A tryptophan lies on a largely helical patch of the target, a DUF7673 domain-containing protein from Burkholderiales, among a mix of hydrophobic and acidic side chains. The binder is a nanobody, numbered sequentially along its chain. All structures and effects here come from a computer model's assessment of the interface, and none from laboratory measurement.

Target: MATLTDKEIEALRRLIGHAKRDSGQSRRVADFLLAWWNAAQCGGFDFTSMWGCDEAIIEDMITVFAFIGRNNAYPDSLGFESDFVAIIHEWRPELEE

Starting nanobody: QVQLQESGGGLVQPGGSLRLSCAASGDDFYILSMGWYRQAPGHQRELVAVKAVPYPPEYTESVKGRFTISRDNARKMVYLQMNSLKPEDTAVYYCNARIAPPDAVYGGTYDYWGQGTQVTVSS

Modelled complex:
């Protein structure tokens, strides 16, 4: 069973927090996270979008991306479903209907 | 707490149509999924249709092409449009919602059920 380390949890929680806000970086973080959950429905992530993010956000993306690359686990199976639905509500509300 | 209230059931002839509605009320911020189940006398409750974020709707095989689930998130409503009704569709239809408050920590989701609405398709 895949589990996140404490460092990975904290990185993911910071990214989720950013994605729930309505800023220029928030959209880029939301795109990153939602591509992990369901790229077919939510869209993929353009890697050069990182260039518009603060360095701390980029480092958290790298931490989470490394987890994604090593583990076949989706965020809802890791206990983050409600957080990711909140991101959908903000950035992909049409998918709620 | 969240409450679900179904409406729209009734008696209809074979080939007819009905539209079921389900309203969610209470302190709910995020609805993870909403759907419809049905139970005929002497049978177990079975899934009819579900809309779970972010996936497309899913249907049990016997209703595909005849039933359409839709969701109005702003009004906290789910609908089931039932066309080409058959006697075997006769059942009590239950609304179900899986819901999380916005402050939920890992796995904090709850299932809620309505009281059911009767659909009768008589020849």

That tryptophan is the target's Trp37, and the nanobody's Pro54 rests against it. Every mutation is in the nanobody, and each trial is compared with the parent sequence, the best design so far.

What happens if we change alanine 52 to arginine in CDR2, with proline 101 to aspartate and alanine 104 to valine in CDR3? Only Ala104 touches the target, lightly, at Ser82.

Prediction: Computed binding goes up, and all three mutations carry forward. Arg52 forms salt bridges with the target's Asp76 and Glu81, and the binder's Pro54 gains contact with target Cys42. Asp101 and Val104 add no contacts, so charge pairing is the likeliest cause, though it is not isolated.

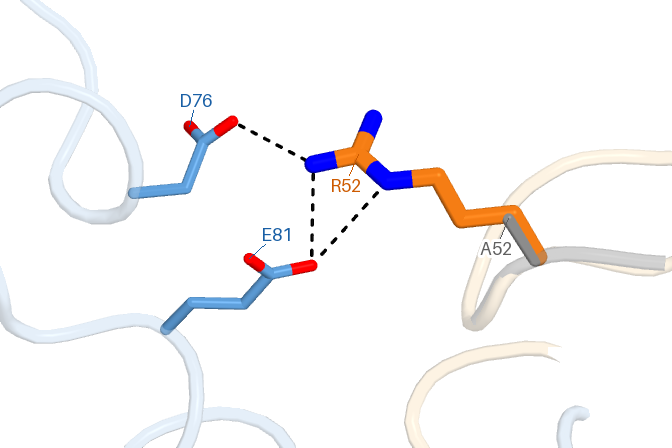
Alanine 52 to arginine near target Asp76 and Glu81, with the old side chain gray, the new one orange and target residues blue. The close-ups each come from a single predicted structure, whose polar contacts are dashed; the text counts only contacts that most of the models share.

How about tyrosine 55 to methionine with tyrosine 106 to phenylalanine? Tyr55 grazes the target's Trp37 and Asn38, while Tyr106 grazes its Arg13 and Gly79.

Prediction: Down goes computed binding. Met55 brushes only target Asn38, while Phe106 settles against target Gly79 and Phe80. Losing the ring beside Trp37 may outweigh that added packing.

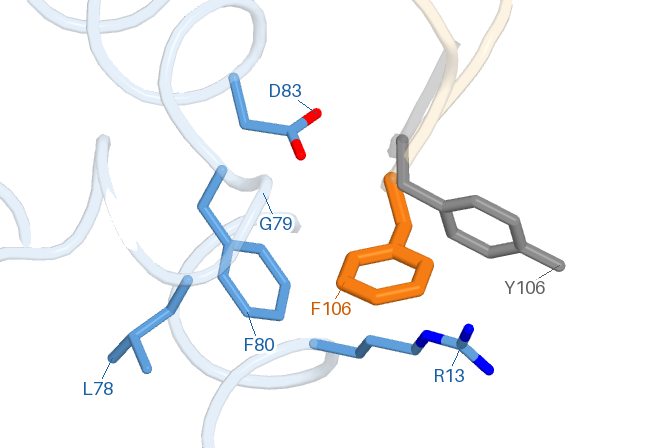
Tyrosine 106 to phenylalanine, with target Arg13, Gly79 and Phe80.

What follows from tyrosine 30 to phenylalanine in CDR1, plus proline 56 to alanine in CDR2? The old residues lie against the target's Ala86 and Gln41, respectively.

Prediction: Computed binding goes down. Phe30 spreads over target Val85, Ala86 and His89, but Ala56 hardly reaches Gln41. Proline's ring may supply both contact and useful loop stiffness.

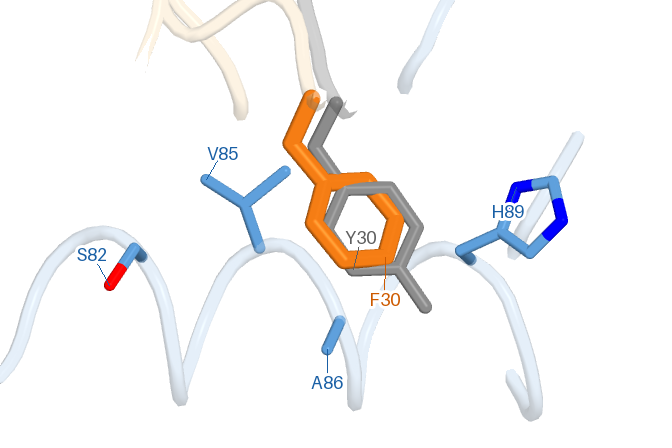
Tyrosine 30 to phenylalanine, with target Val85, Ala86 and His89.

Suppose we take proline 56 to tryptophan and valine 105 to tyrosine? Pro56 meets the target's Gln41, and Val105 skims its Arg13, Gly79 and Asp83.

Prediction: Computed binding goes down sharply, and the model cannot place the nanobody reliably. Either large ring might crowd the interface.

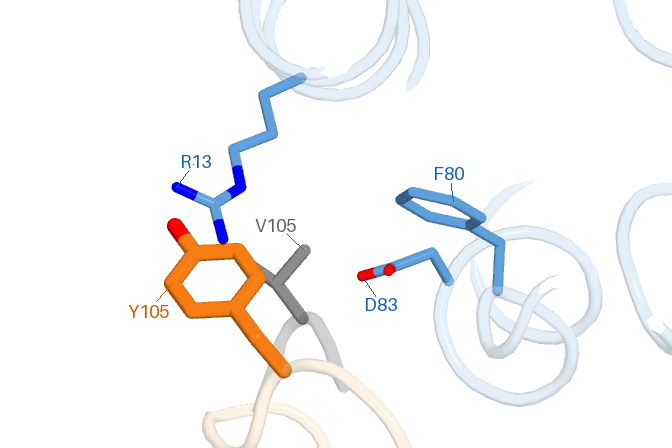
Valine 105 to tyrosine, with target Arg13, Phe80 and Asp83.

What of leucine 32 to arginine with proline 102 to glutamine? Leu32, in CDR1, nestles against the target's Glu81, Ser82 and Val85, while Pro102 has no lasting contact.

Prediction: A large fall in computed binding leaves the docking uncertain. Even with Glu81 nearby, a long charged side chain may fit poorly where leucine covers Val85.

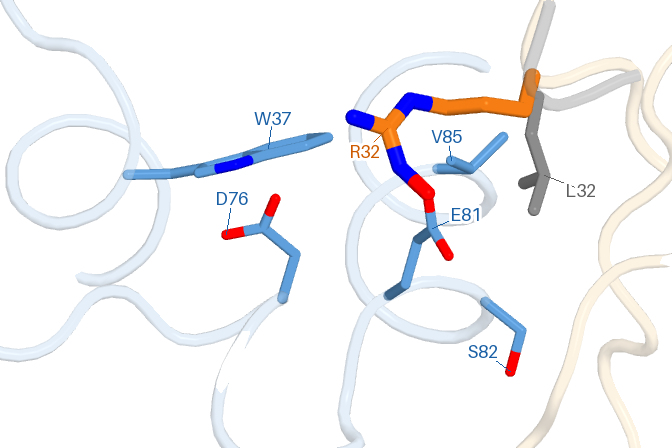
Leucine 32 to arginine, with target Glu81, Ser82 and Val85.

Where do tyrosine 55 to phenylalanine and tyrosine 106 to glycine take us? Tyr55 still brushes the target's Trp37 and Asn38, and Tyr106 its Arg13 and Gly79.

Prediction: Computed binding goes up, and both mutations join the parent sequence. Phe55 keeps the same light contacts, and the Gly106 backbone hydrogen-bonds to target Asp83, although the binder's Pro54 loses target Asn38. Removing a bulky side chain may let CDR3 settle closer.

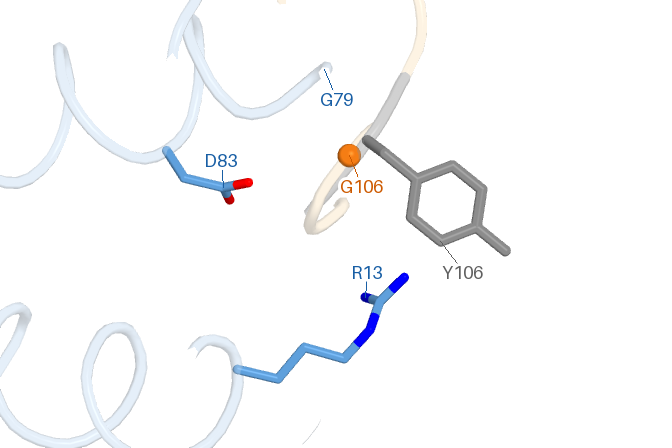
Tyrosine 106 to glycine, with target Arg13, Gly79 and Asp83.

What if leucine 32 to arginine comes with arginine 52 to lysine? Leu32 covers the target's Glu81, Ser82 and Val85, and Arg52 bridges its Asp76 and Glu81.

Prediction: Computed binding goes far down, with no dependable arrangement of the complex. Arg32 has now accompanied two large losses, which casts suspicion on it and leaves lysine's own effect unknown.

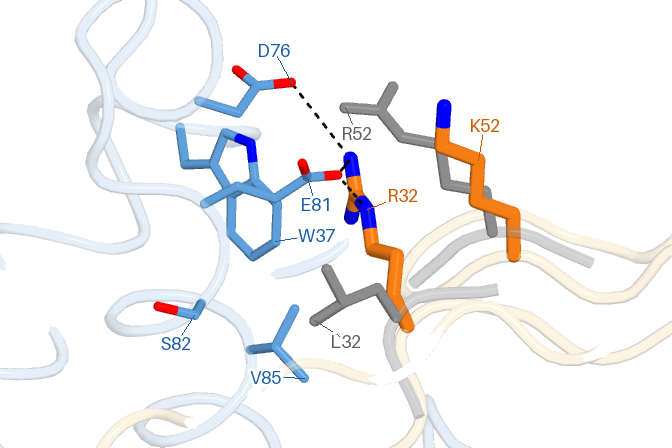
Leucine 32 to arginine and arginine 52 to lysine, with target Asp76, Glu81 and Val85.

How do tyrosine 30 to arginine and isoleucine 99 to threonine fare? Tyr30 leans on the target's Ala86 and His89, while Ile99, in CDR3, makes no regular contact.

Prediction: Up goes computed binding, and both are kept. Arg30 hydrogen-bonds to target Ser82 and lies along Ser82, Val85 and Ala86, while Thr99 stays clear. Arginine plausibly suits this helix by offering a hydrocarbon stem and a polar tip.

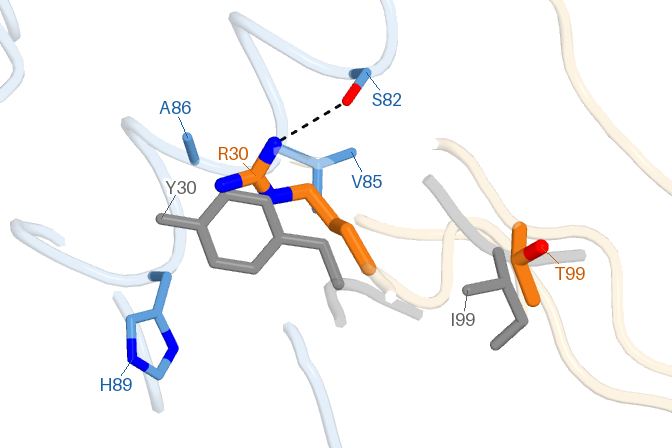
Tyrosine 30 to arginine and isoleucine 99 to threonine, with target Ser82, Val85 and Ala86.

And arginine 30 to tyrosine with phenylalanine 55 to isoleucine? Arg30 holds the contacts just described, and Phe55 skims the target's Trp37 and Asn38.

Prediction: This pair sends computed binding down. Tyr30 retains only target Ala86, and Ile55 brushes target Asn38 and Gln41 but leaves Trp37. Either loss could matter, and new packing between the binder's Ala100 and target Ser82 does not compensate.

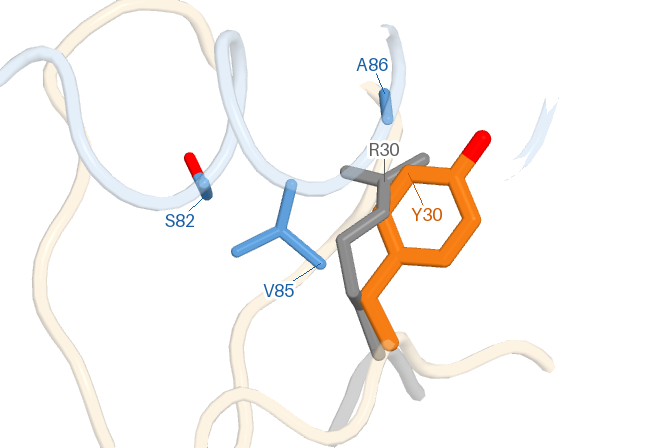
Arginine 30 to tyrosine, with target Ser82, Val85 and Ala86.

What comes of arginine 52 to glutamine with glycine 106 to tyrosine? Arg52 pairs with the target's Asp76 and Glu81, while Gly106 now just grazes its Gly79 and Asp83.

Prediction: Computed binding goes down steeply, and no trustworthy complex emerges. Earlier designs docked with Tyr106, so suspicion falls more on neutral glutamine, which cannot form salt bridges. Yet the starting design docked with Ala52, so this explanation is incomplete.

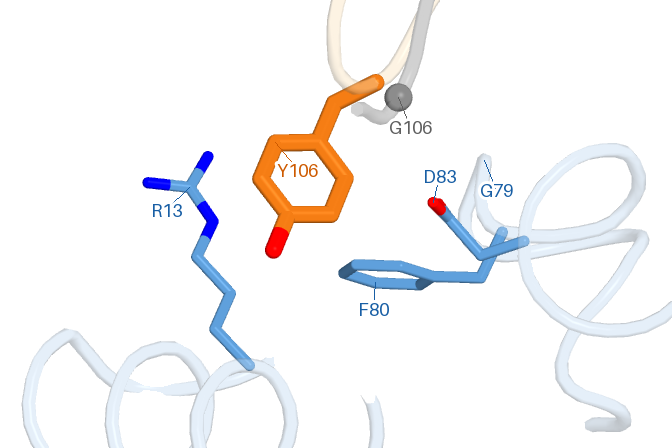
Glycine 106 to tyrosine, overlaid on the parent's pose, with target Arg13, Gly79 and Asp83.

What about proline 54 to glutamine with aspartate 101 to threonine? Pro54 sits among the target's Trp37, Cys42, Ile88 and Leu95, while Asp101 brushes its Ser82.

Prediction: The drop in computed binding is large, and the nanobody's position becomes unclear. A polar amide is probably a poor replacement for a compact ring in such hydrophobic surroundings.

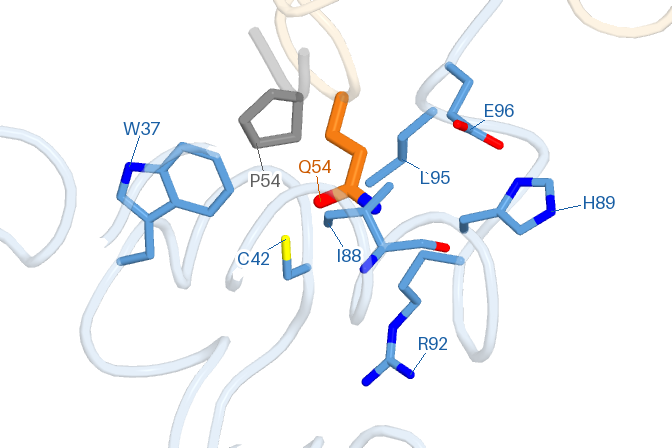
Proline 54 to glutamine, overlaid on the parent's pose, with target Trp37, Cys42, Ile88 and Leu95.

What do aspartate 28 to asparagine in CDR1 and proline 102 to valine in CDR3 do? Neither old residue consistently touches the target.

Prediction: Computed binding goes up, and both enter the parent sequence. Neither new residue makes lasting contact, and the binder's Arg30 stops packing against target Ser82, so contacts do not explain the gain. Removing a negative charge may help against an acidic target.

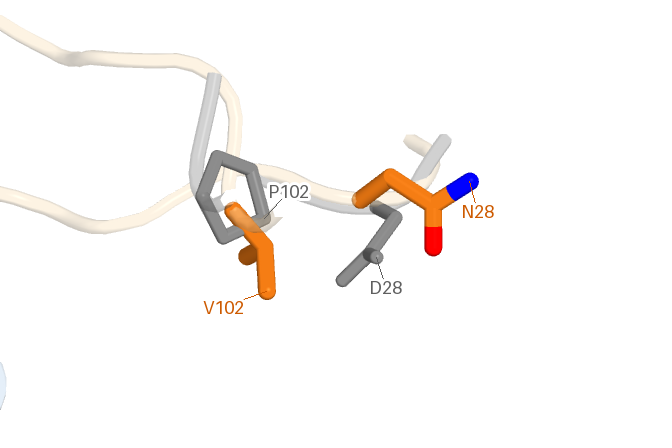
Aspartate 28 to asparagine and proline 102 to valine, with no target residue close enough to draw.

How does leucine 32 to tyrosine go with phenylalanine 55 to arginine? Leu32 still meets the target's Glu81, Ser82 and Val85, and Phe55 grazes its Trp37 and Asn38.

Prediction: Computed binding goes down a long way, without a credible docked structure. Tyrosine may overfill leucine's space, or arginine may sit badly beside Trp37.

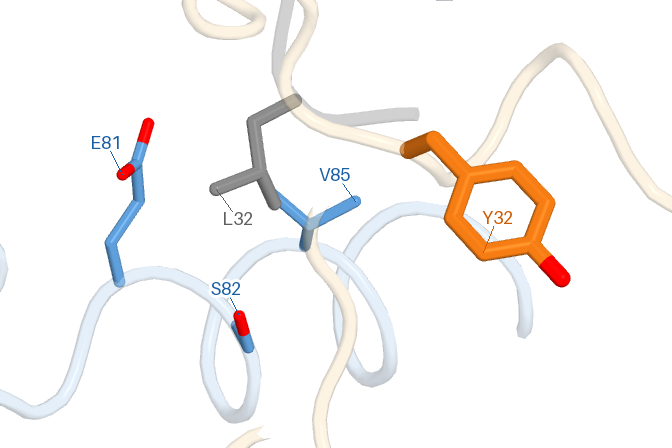
Leucine 32 to tyrosine, with target Glu81, Ser82 and Val85.

Suppose we combine proline 54 to tyrosine with glycine 106 to lysine? Pro54 occupies the target's hydrophobic cluster around Trp37, and Gly106 lightly touches its Arg13.

Prediction: Far down goes computed binding, and placement is again unreliable. Tyrosine may be too big for the cluster, and lysine could be repelled by Arg13.

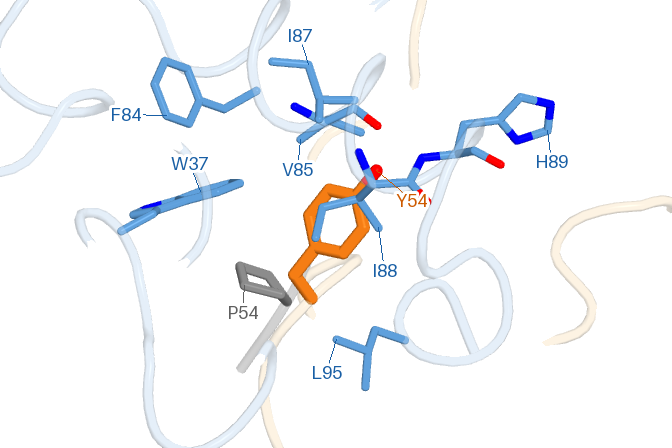
Proline 54 to tyrosine, overlaid on the parent's pose, with target Trp37, Ile88 and Leu95.

What results from alanine 100 to glutamine with valine 105 to tyrosine? These CDR3 residues skim the target's Ser82 and Arg13, respectively.

Prediction: Computed binding goes down heavily, with the docking unresolved. Tyr105 features in a second large loss, suggesting that a lightly touching position can still lack room, although Gln100 may contribute.

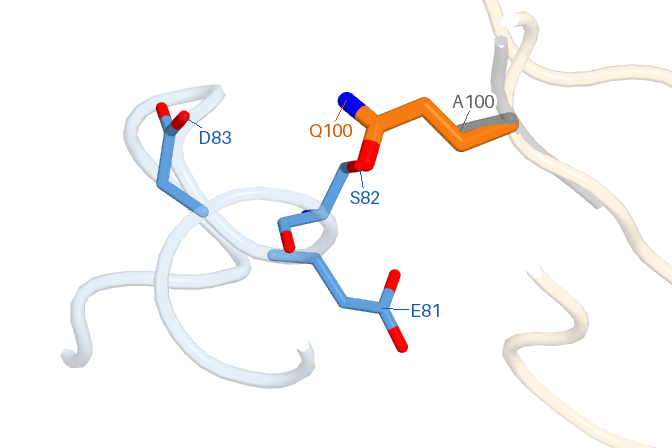
Alanine 100 to glutamine, overlaid on the parent's pose, with target Glu81, Ser82 and Asp83.

And if we change leucine 32 to glutamate and proline 54 to threonine? Leu32 rests on the target's Glu81, Ser82 and Val85, and Pro54 on its Trp37, Cys42, Ile88 and Leu95.

Prediction: Computed binding takes a large step down, and the model finds no convincing fit. Glutamate would likely repel Glu81, while threonine brings a hydroxyl into a hydrophobic spot.

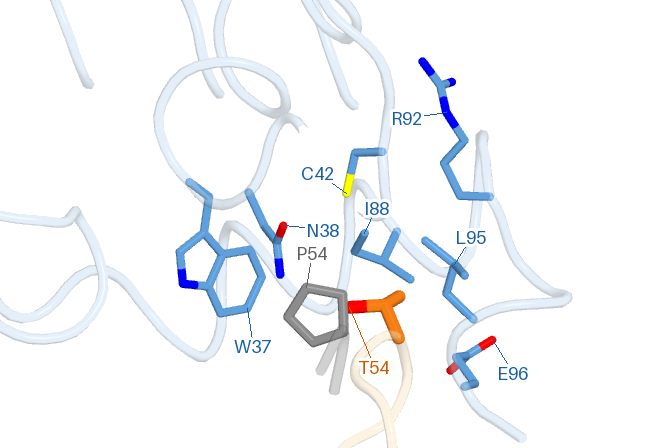
Proline 54 to threonine, overlaid on the parent's pose, with target Trp37, Cys42, Ile88 and Leu95.

What happens with arginine 98 to lysine and glycine 106 to glutamine? Arg98, in CDR3, forms a salt bridge with the target's Glu81, and Gly106 brushes its Arg13.

Prediction: Computed binding holds about level, so the parent sequence stays. Lys98 preserves the salt bridge. Gln106 hydrogen-bonds to target Arg13, lies against Phe80 and bonds to Asp83 through its backbone, yet these extra contacts bring no net gain.

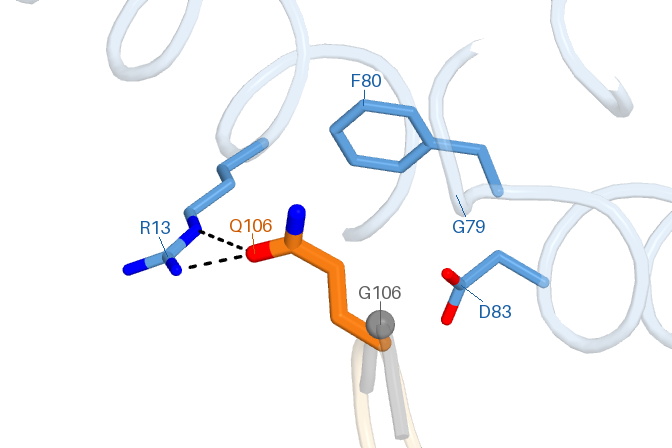
Glycine 106 to glutamine, with target Arg13, Phe80 and Asp83.

The best design is therefore the one from the twelfth trial, with a confidently modelled interface and computed binding far above the start. It carries Asn28, Arg30, Arg52, Phe55, Thr99, Asp101, Val102, Val104 and Gly106.

Final nanobody: QVQLQESGGGLVQPGGSLRLSCAASGDNFRILSMGWYRQAPGHQRELVAVKRVPFPPEYTESVKGRFTISRDNARKMVYLQMNSLKPEDTAVYYCNARTADVDVVGGGTYDYWGQGTQVTVSS

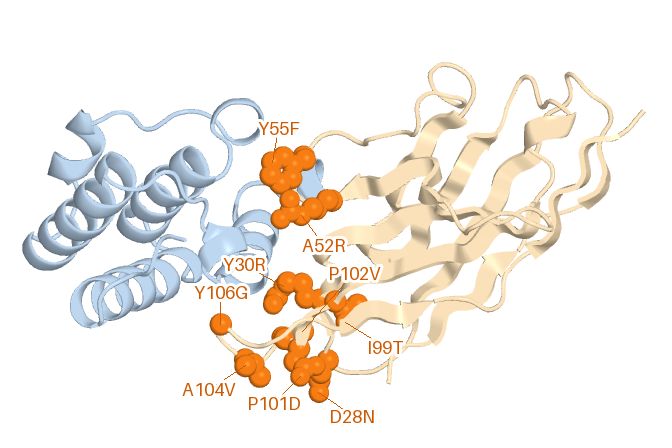
The whole final complex, target pale blue and binder pale orange, with side chains that differ from the start as orange spheres.

So what does this target want? With the caution that mutations were never tried singly, the predictions favor compact hydrophobic side chains at the center: binder Leu32 and Val53 against target Val85, and binder Pro54 among target Trp37, Cys42, Ile88 and Leu95. They favor positive charge facing the target's Asp76 and Glu81, with arginine at binder position 52 and arginine or lysine at 98.

Around this center they favor, in the binder, Arg30 along the target helix, an aromatic ring at 55, proline at 56, and glycine or perhaps glutamine at 106. The binder's Lys51, Arg71 and Asn73, never varied, hydrogen-bond to the target's Leu95 to Glu97 stretch. The predictions argue against charge or bulk at binder position 32, polar or large replacements for Pro54, giving up Arg52, and large rings at 56 or 105.